# Pairing with an exposed strand on Bis(5'-adenosyl)-triphosphatase

## The site and the starting design

The target is Bis(5'-adenosyl)-triphosphatase, an enzyme that cleaves diadenosine triphosphate. The chosen site poses a mixed problem. One part is a β-strand, Thr76 to Asp84, whose backbone can pair with a strand from a binder. Beside it lies a helical surface with two large aromatic residues, Phe47 and Phe59, and the polar Gln63. Charge is scattered around the edges: Arg46 on one side, Glu70, Asp84 and Glu87 elsewhere. A binder has to satisfy backbone, grease and charge at once.

Target sequence: MSFRFGQHLIKPSVVFLKTELSFALVNRKPVVPGHVLVCPLRPVERFHDLRPDEVADLFQATQRVGTVVEKHFHGTSLTFSMQDGPEAGQTVKHVHVHVLPRKAGDFHRNDSIYEELQKHDKEDSPASWRSEEEMAAEAAALRVYFQ

The starting design is an 86-residue minibinder. Its first strand pairs with the target strand, while its second helix lies over Phe47, Phe59 and Gln63.

Starting sequence: SNGLASFLKPGGILDKELVIIINTSEKDADYAIKAVTDWAENHQRKSYEEAGFTVLEYKKEIKRDPLEKKIVLHLRFIYRKRLRKN

Structure prediction before any mutation:
Amino acid sequence: MSFRFGQHLIKPSVVFLKTELSFALVNRKPVVPGHVLVCPLRPVERFHDLRPDEVADLFQATQRVGTVVEKHFHGTSLTFSMQDGPEAGQTVKHVHVHVLPRKAGDFHRNDSIYEELQKHDKEDSPASWRSEEEMAAEAAALRVYFQ
Amino acid sequence: SNGLASFLKPGGILDKELVIIINTSEKDADYAIKAVTDWAENHQRKSYEEAGFTVLEYKKEIKRDPLEKKIVLHLRFIYRKRLRKN
Repeated sequence: MSFRFGQHLIKPSVVFLKTELSFALVNRKPVVPGHVLVCPLRPVERFHDLRPDEVADLFQATQRVGTVVEKHFHGTSLTFSMQDGPEAGQTVKHVHVHVLPRKAGDFHRNDSIYEELQKHDKEDSPASWRSEEEMAAEAAALRVYFQ
Repeated sequence: SNGLASFLKPGGILDKELVIIINTSEKDADYAIKAVTDWAENHQRKSYEEAGFTVLEYKKEIKRDPLEKKIVLHLRFIYRKRLRKN
């Protein structure tokens, strides 16, 4: 019914995919259109603490999600990014993969997307967040691709 | 494996390019690389093969930057939708 992302409870309305061991949700502060998250269901903090079946499920879900957001948001390639541990820029203590549909010219290097993700987290405030209604509408639109 | 790939005509080409950026310690880097590449080579590829694709090409490039605690995995699969096999 509800999903856990670190210490946060996530409403099902913003979740657009649930697999056996993972779930995907829309982002309240996307850095590009279609920036979404894929998380294991178990709130594991570090990548090395995932079981092998959880890793496989997570990345299989990530690939499925990537194909969908690339199509829906008219991207031409994909970036997947994970920050594993606080020194690597992890701000929520729960393994998660950022999925970003990319277009020519949106960033000149893949490293720029990592820097943008860290900058967004540091400037976090409610005024910069998308409304719950906007997030739920995006989740509903993405759900269609999985049914 | 997904509904979008199933719309390709027989003989159609699917170019799946995956760029995976993992920021982690050197202690965990080998595990992360192995886990992701094992998934790509043993799970994702098999999923497409079961969905009617043949792998034409697979390229793997892994760059490690210990100073930045960063791994970049660039994985590319070229698939062809199989022709009819009655």

All structures and binding outcomes described here are computed; none has been measured in the lab.

## The pairing strand and the helix beside it

The first design combines L18K + I21V + S47H. In the template, the binder's Leu18 packs against the target's Phe80. Ile21 pairs through its backbone with the target's Phe80 and Met82 and rests on Ser81, while Ser47, on helix 2, only grazes Gln60. The triple replacement is expected to be a weaker binder, so the template stays. The model finds no dependable placement for it, so there are no new contacts to read. One plausible reason is that Lys18 puts a charge where a greasy side chain had met Phe80.

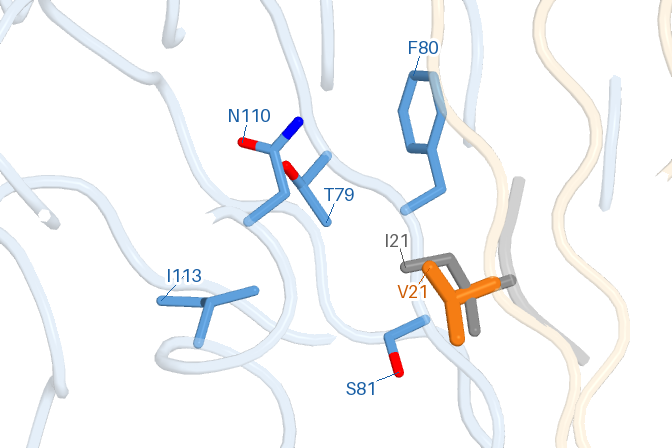
I21V, with the old side chain in gray, the new one in orange and the target's Thr79, Phe80, Ser81, Asn110 and Ile113 in blue. These views use one predicted model apiece and draw its polar contacts as dashes; the text goes by what most predictions agree on, which may be fewer bonds.

Next comes I21D + A32S + V36L. Ile21 has the strand contacts just described; on helix 2, Ala32 packs on the target's Phe47 and Val36 on its Phe59. Predicted affinity rises by a large margin, and this design becomes the new template. Asp21 keeps the backbone pairing but loses the contact with Ser81, and Ser32 still sits on Phe47. Leu36 now touches both Phe47 and Phe59, probably because it is longer than valine. That may be part of the gain, though the three replacements can't be separated.

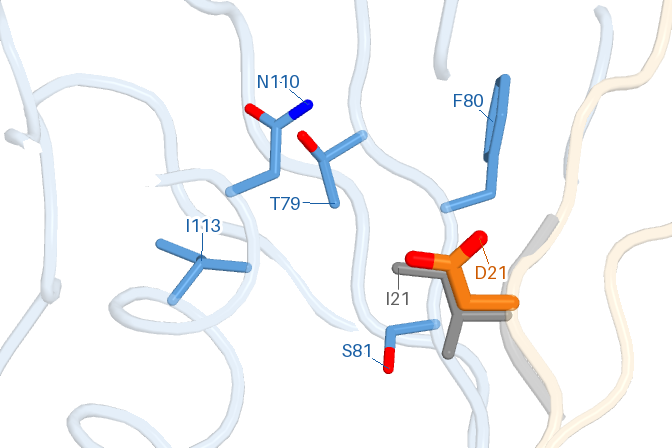
I21D, with the target's Thr79, Phe80, Ser81, Asn110 and Ile113.

## Around Phe47, Phe59 and Phe80

E17D + L18R + L36V touches both elements. Glu17's backbone hydrogen-bonds to the target's Gln63, Leu18 now packs on Phe59 as well as Phe80, and Leu36 spans Phe47 and Phe59. The outcome is a much weaker predicted binder, and the template is kept. No reliable bound arrangement emerges. Arg18 places a charge among aromatic neighbors, which likely costs more than it returns, but the shorter side chains at 17 and 36 could also contribute.

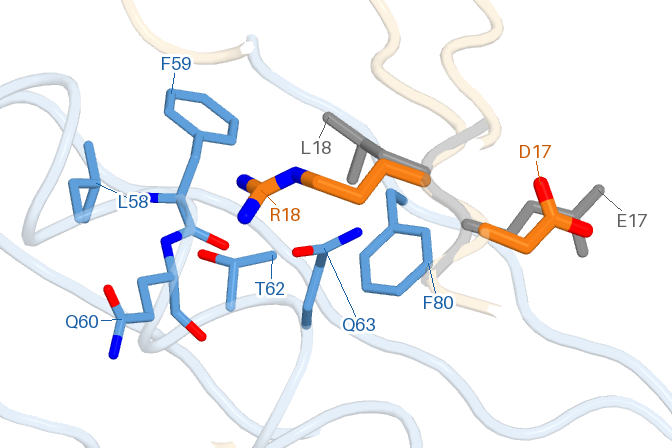
L18R and E17D, laid onto the earlier design's pose, with the target's Leu58, Phe59, Gln60, Thr62, Gln63 and Phe80.

The following design carries S32Q + L36M + K70Y. Ser32 packs on the target's Phe47, Leu36 on Phe47 and Phe59, and Lys70, on strand 3, has no lasting contact with the target. Together the replacements are expected to hurt badly, and the template stands. The predicted complex loses its definition. Gln32 is much larger than serine and may crowd the helix against Phe47; nothing here isolates it from the other two.

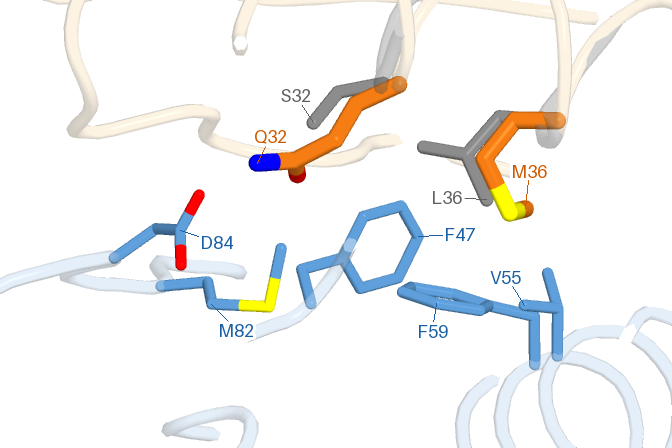
L36M and S32Q, laid onto the earlier design's pose, with the target's Phe47, Val55, Phe59, Met82 and Asp84.

In K16L + A35V + L36R, Lys16 lightly touches the target's Gln63, Ala35 packs on Phe47, and Leu36 again bridges the two phenylalanines. Predicted affinity falls steeply, leaving the template unchanged. Once more the model commits to no bound arrangement. Arg36 would bring a charge to a greasy patch, a likely source of trouble, although Val35 is also bulkier than the alanine it replaces.

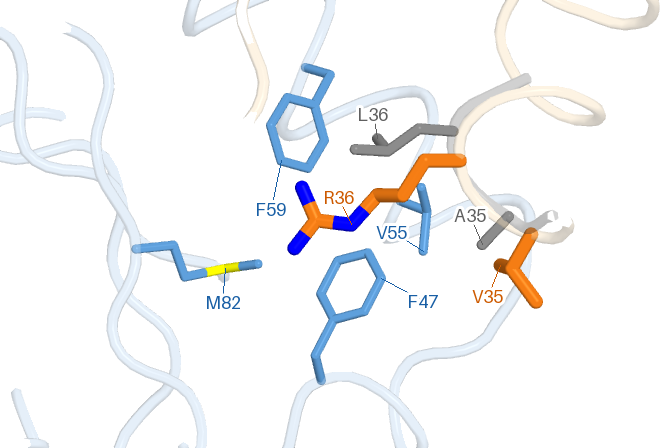
L36R and A35V, laid onto the earlier design's pose, with the target's Phe47, Val55, Phe59 and Met82.

## The charged end and the strand center

N23W + D28Y + Q44H moves toward the target's Asp84. The binder's Asn23 pairs by backbone with Met82 and Asp84, and its side chain reaches Gln83, Ala88 and Tyr114. Asp28 forms a salt bridge with Arg46 and a hydrogen bond with His48, despite lying close to the like-charged Asp84. Gln44 hydrogen-bonds to Gln63. This design is expected to be a far weaker binder, and the template remains. Its placement is too uncertain to interpret. Tyrosine can't replace Asp28's negative charge opposite Arg46, which offers one reason for the fall.

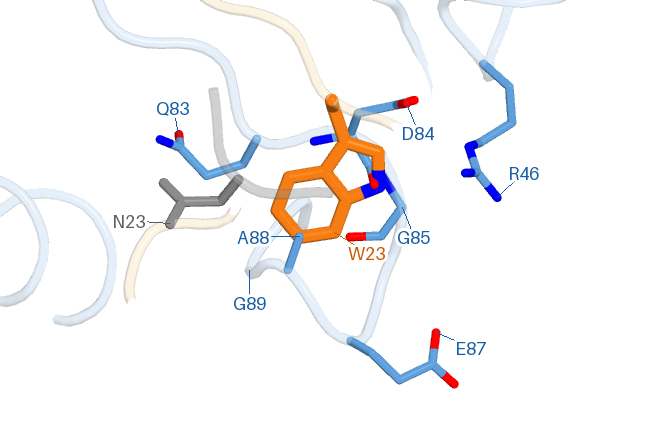
N23W, laid onto the earlier design's pose, with the target's Arg46, Gln83, Asp84, Gly85, Glu87, Ala88 and Gly89.

D21V + S32A + L36V returns to positions changed earlier. Asp21 contributes backbone pairing with the target's Phe80 and Met82, Ser32 sits on Phe47, and Leu36 covers Phe47 and Phe59. The combination is expected to hurt severely, so the template holds. Here the placement is clear: Val21 keeps the pairing and adds contact with Ser81, and Ala32 stays on Phe47. Val36, however, reaches only Phe59, and Leu18 lets go of Phe59 too. Reduced greasy contact probably matters, but the lost and kept contacts don't fully account for so large a drop.

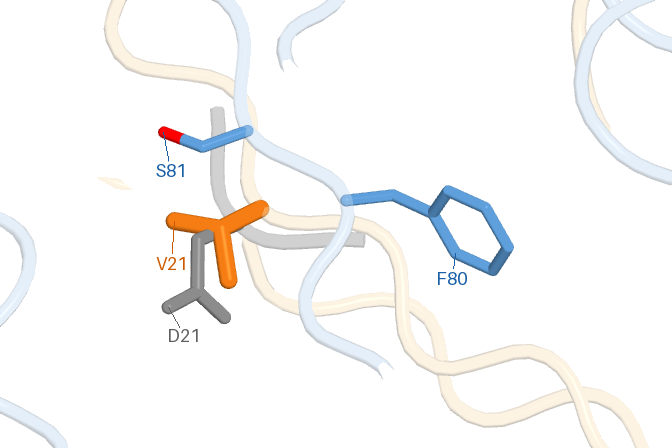
D21V, with the target's Phe80 and Ser81.

E17K + S32K + L36A alters Glu17, whose backbone bonds to the target's Gln63, together with Ser32 on Phe47 and Leu36 on Phe47 and Phe59. Predicted affinity drops sharply, and the template is retained. No trustworthy interface forms. Lys32 and Ala36 together exchange a compact, greasy surface for a charge and a gap, a poor match for two phenylalanines.

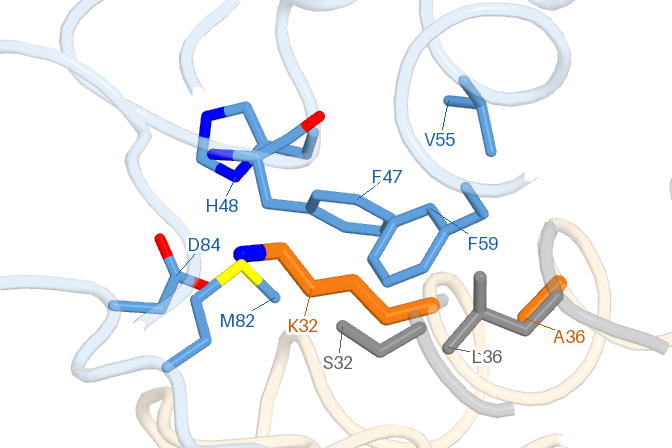
S32K and L36A, laid onto the earlier design's pose, with the target's Phe47, His48, Val55, Phe59, Met82 and Asp84.

## Along the strand, from Leu78 to Tyr114

D21V + N23R + S47L spans the strand and the far part of helix 2. Asp21 pairs with the target's Phe80 and Met82; Asn23 pairs with Met82 and Asp84 and touches Gln83, Ala88 and Tyr114; Ser47 has no steady partner. This design is expected to be a stronger binder, by a clear margin, and replaces the template. The binder shifts on the target. Val21 and Arg23 keep their backbone pairing, Arg23 still packs on Ala88 and Tyr114, and Leu47 gains Gln63. Elsewhere, Lys16 forms a salt bridge with Glu70, while Glu17 and Val19 pair with Leu78. Those gains outweigh the loss of some contacts with Phe59 and Ala56, perhaps because more of the strand is now paired. Credit belongs to the set, not to any one member.

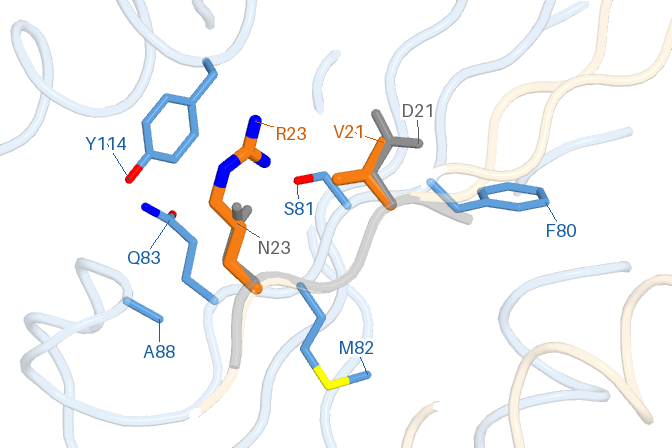
N23R and D21V, with the target's Phe80, Ser81, Met82, Gln83, Ala88 and Tyr114.

E17Q + S32A + Q44L replaces three polar residues. Glu17 pairs by backbone with the target's Leu78, Ser32 packs on Phe47, and Gln44 packs on Gln63. The predicted affinity is essentially unchanged, and the template is not replaced. All three new residues keep those contacts. Tyr31 gains a hydrogen bond to the backbone of Leu50 and contact with Val55, while Leu36 loses Phe47. The small gains and losses appear to balance.

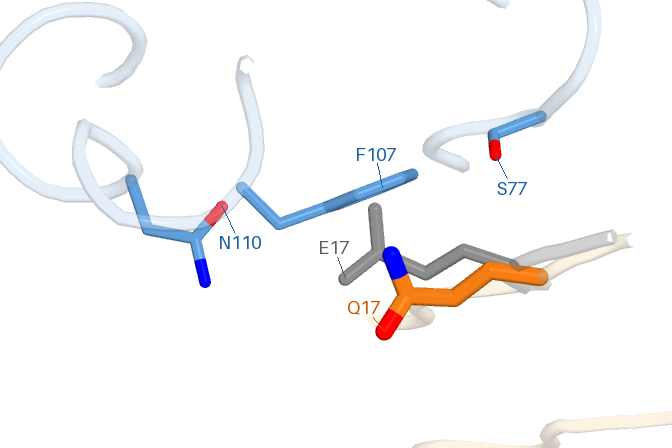
E17Q, with the target's Ser77, Phe107 and Asn110.

E17Q + Q44L + L67E keeps two of those replacements but leaves Ser32 in place and changes Leu67, a loop residue with no steady target contact. Glu17 and Gln44 start from the same contacts with Leu78 and Gln63. This time the design is expected to be much weaker, and the template survives. Gln17 still pairs with Leu78 and also packs on Phe107, and Leu44 stays on Gln63. Contacts from Val19 to Thr79, Ser25 to Arg46 and Asp28 to His48 disappear. Comparison with the preceding design points to L67E, but since Glu67 touches nothing on the target, the contacts don't explain how it does harm.

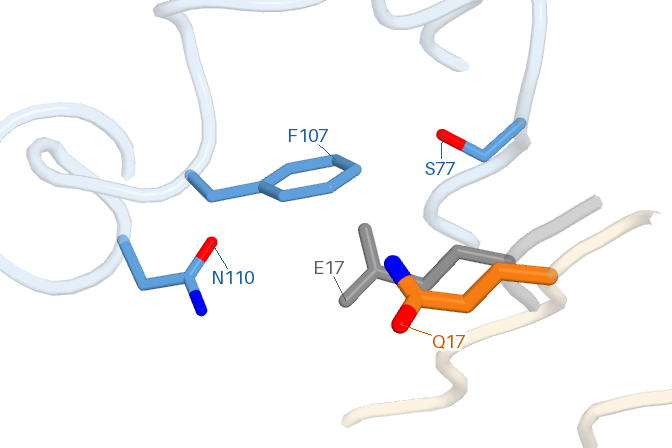
E17Q, with the target's Ser77, Phe107 and Asn110.

E17Q + V21I + H43G follows. Glu17 pairs with the target's Leu78, Val21 with Phe80 and Met82, and His43, on helix 2, just brushes Gln63. Predicted affinity falls a long way; the template is not displaced. Ile21 preserves its pairing, but the binder shifts, and the Leu78 pairing at positions 17 and 19 is lost along with Lys16's salt bridge to Glu70. Glycine tends to loosen helices, so Gly43 may contribute, though the set doesn't isolate it.

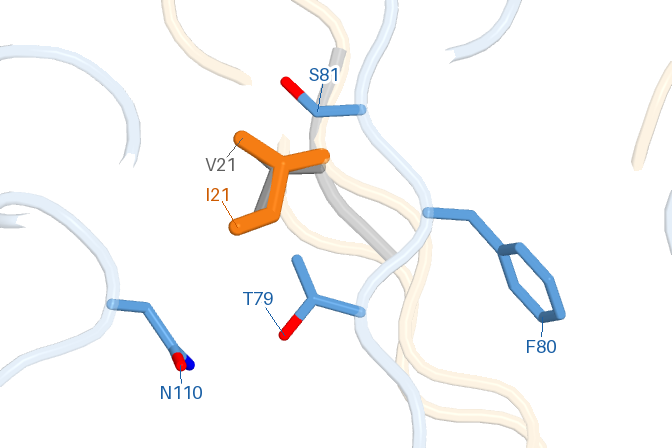
V21I, with the target's Thr79, Phe80, Ser81 and Asn110.

## Strand ends and the helix face

F7L + E17A + Q44D starts at helix 1, where Phe7 packs on the target's Thr76. Glu17 pairs with Leu78 and Gln44 packs on Gln63. The change is expected to hurt greatly, and the template is kept. Asp44 does form hydrogen bonds with Gln60 and Gln63, and Arg23 gains a salt bridge with Asp111. Yet Leu7 and Ala17 have no steady contact, and the binder shifts away from its Leu78 pairing and Glu70 salt bridge. The new polar bonds evidently don't offset those losses in the prediction.

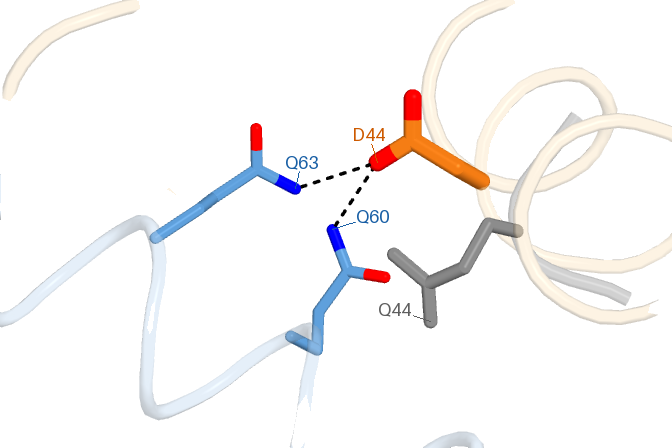
Q44D, with the old binder laid onto the new pose and the target's Gln60 and Gln63.

E17I + I20V + L36Y affects Glu17's pairing with the target's Leu78, Ile20's contact with Phe80, and Leu36's contacts with Phe47 and Phe59. It is expected to be a far weaker binder, so the template carries on. The prediction gives no firm placement. Tyr36 is larger and more polar than leucine and may not fit the same greasy patch, but the other changes remain possible contributors.

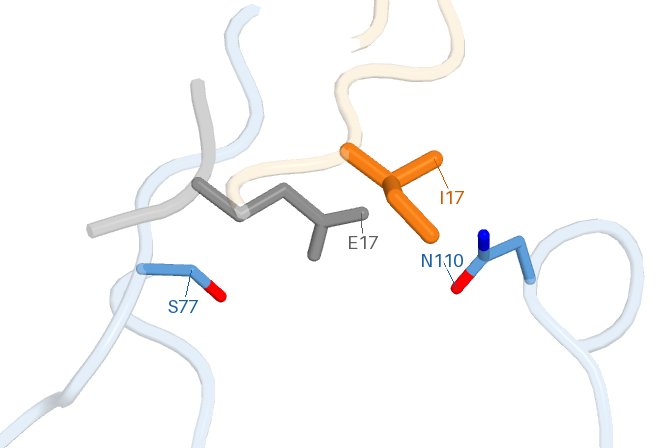
E17I, laid onto the earlier design's pose, with the target's Ser77 and Asn110.

D28N + W39F + K81Y tests two established contact points and one residue, Lys81, without a steady target contact. Asp28 bridges to the target's Arg46 and bonds to His48; Trp39 packs on Phe59, Thr62, Gln63 and Phe80. Predicted affinity falls heavily, and the template stays put. Asn28 keeps the His48 hydrogen bond but not the salt bridge, as expected for a side chain without charge. Phe39 touches only Phe59 and Gln60, and the binder shifts, losing its Leu78 pairing.

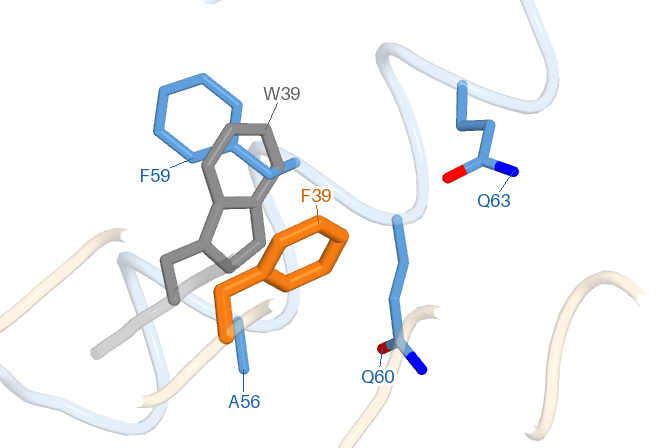
W39F, with the old binder laid onto the new pose and the target's Ala56, Phe59, Gln60 and Gln63.

R23M + W39I + L47Q changes Arg23, which pairs with the target's Met82 and Asp84 and packs on Ala88 and Tyr114. It also changes Trp39, with its broad contacts around Phe59, and Leu47, which packs on Gln63. The result is a much weaker expected binder, and the template is unchanged. No secure interface appears. Isoleucine is smaller than tryptophan and lacks its aromatic ring, so the loss of Trp39 is one likely factor.

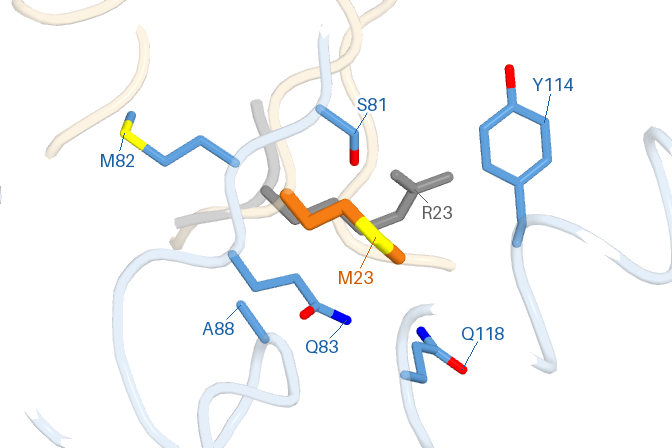
R23M, with the target's Ser81, Met82, Gln83, Ala88, Tyr114 and Gln118.

S1F + E17P + R76Y reaches the periphery. Ser1 has no steady target contact, Arg76 only grazes Asn110, and Glu17 pairs with Leu78. Predicted affinity declines strongly, and the template is again retained. Phe1 merely brushes Gln60 and Gln63, Tyr76 finds no steady contact, and Pro17 loses its pairing as the binder shifts. Proline is poorly suited to strand pairing, which probably contributes.

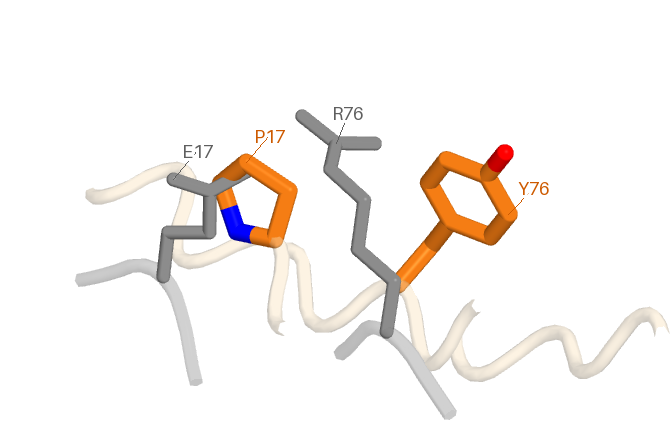
E17P and R76Y, with the old binder laid onto the new pose; no target residue is close enough to be drawn.

## The assembled interface

The best design is therefore the one made by D21V + N23R + S47L. Relative to the starting design it carries I21V + N23R + A32S + V36L + S47L, and it is expected to be a far stronger binder.

Final sequence: SNGLASFLKPGGILDKELVIVIRTSEKDADYSIKALTDWAENHQRKLYEEAGFTVLEYKKEIKRDPLEKKIVLHLRFIYRKRLRKN

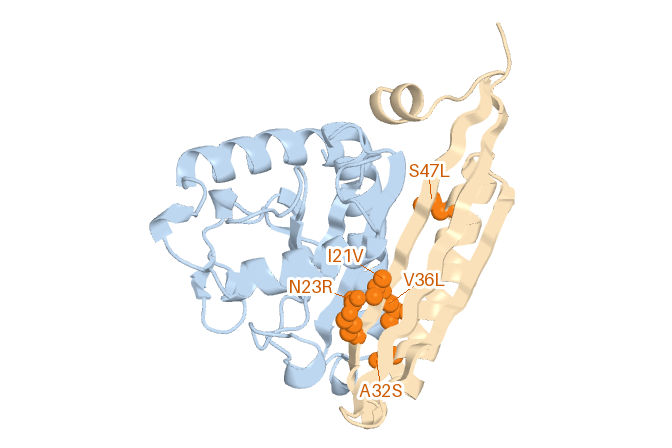
The whole final complex, with the target in pale blue, the binder in pale orange and the side chains that differ from the start as orange spheres.

## What this target wants from a binder

The predictions favor a binder strand that pairs with the target from Leu78 to Asp84. Position 21 keeps its pairing as isoleucine, aspartate or valine, so the backbone seems to matter more there than the exact side chain. Position 18 favors leucine against Phe80; both sets that put a positive charge there fare worse. Position 17 accepts glutamine in one set, but no replacement there brings a gain. Arginine at 23 belongs to the best design, while the sets with tryptophan or methionine fail.

On helix 2, small residues suit position 32 beside Phe47, with serine and alanine close to interchangeable in one set. Leucine is favored at 36 and tryptophan at 39, where they cover Phe47, Phe59 and their neighbors. Every set that replaces either one does much worse, though always alongside other changes. Leucine at 47 appears useful against Gln63, and position 44 tolerates glutamine or leucine.

Charge is best placed where it has a partner: Asp28 opposite Arg46, and Lys16 opposite Glu70. The predictions advise against charges in the greasy patch, bulk at position 32, and proline at 17. They also caution against treating residues without target contacts as free to change, as Leu67 suggests.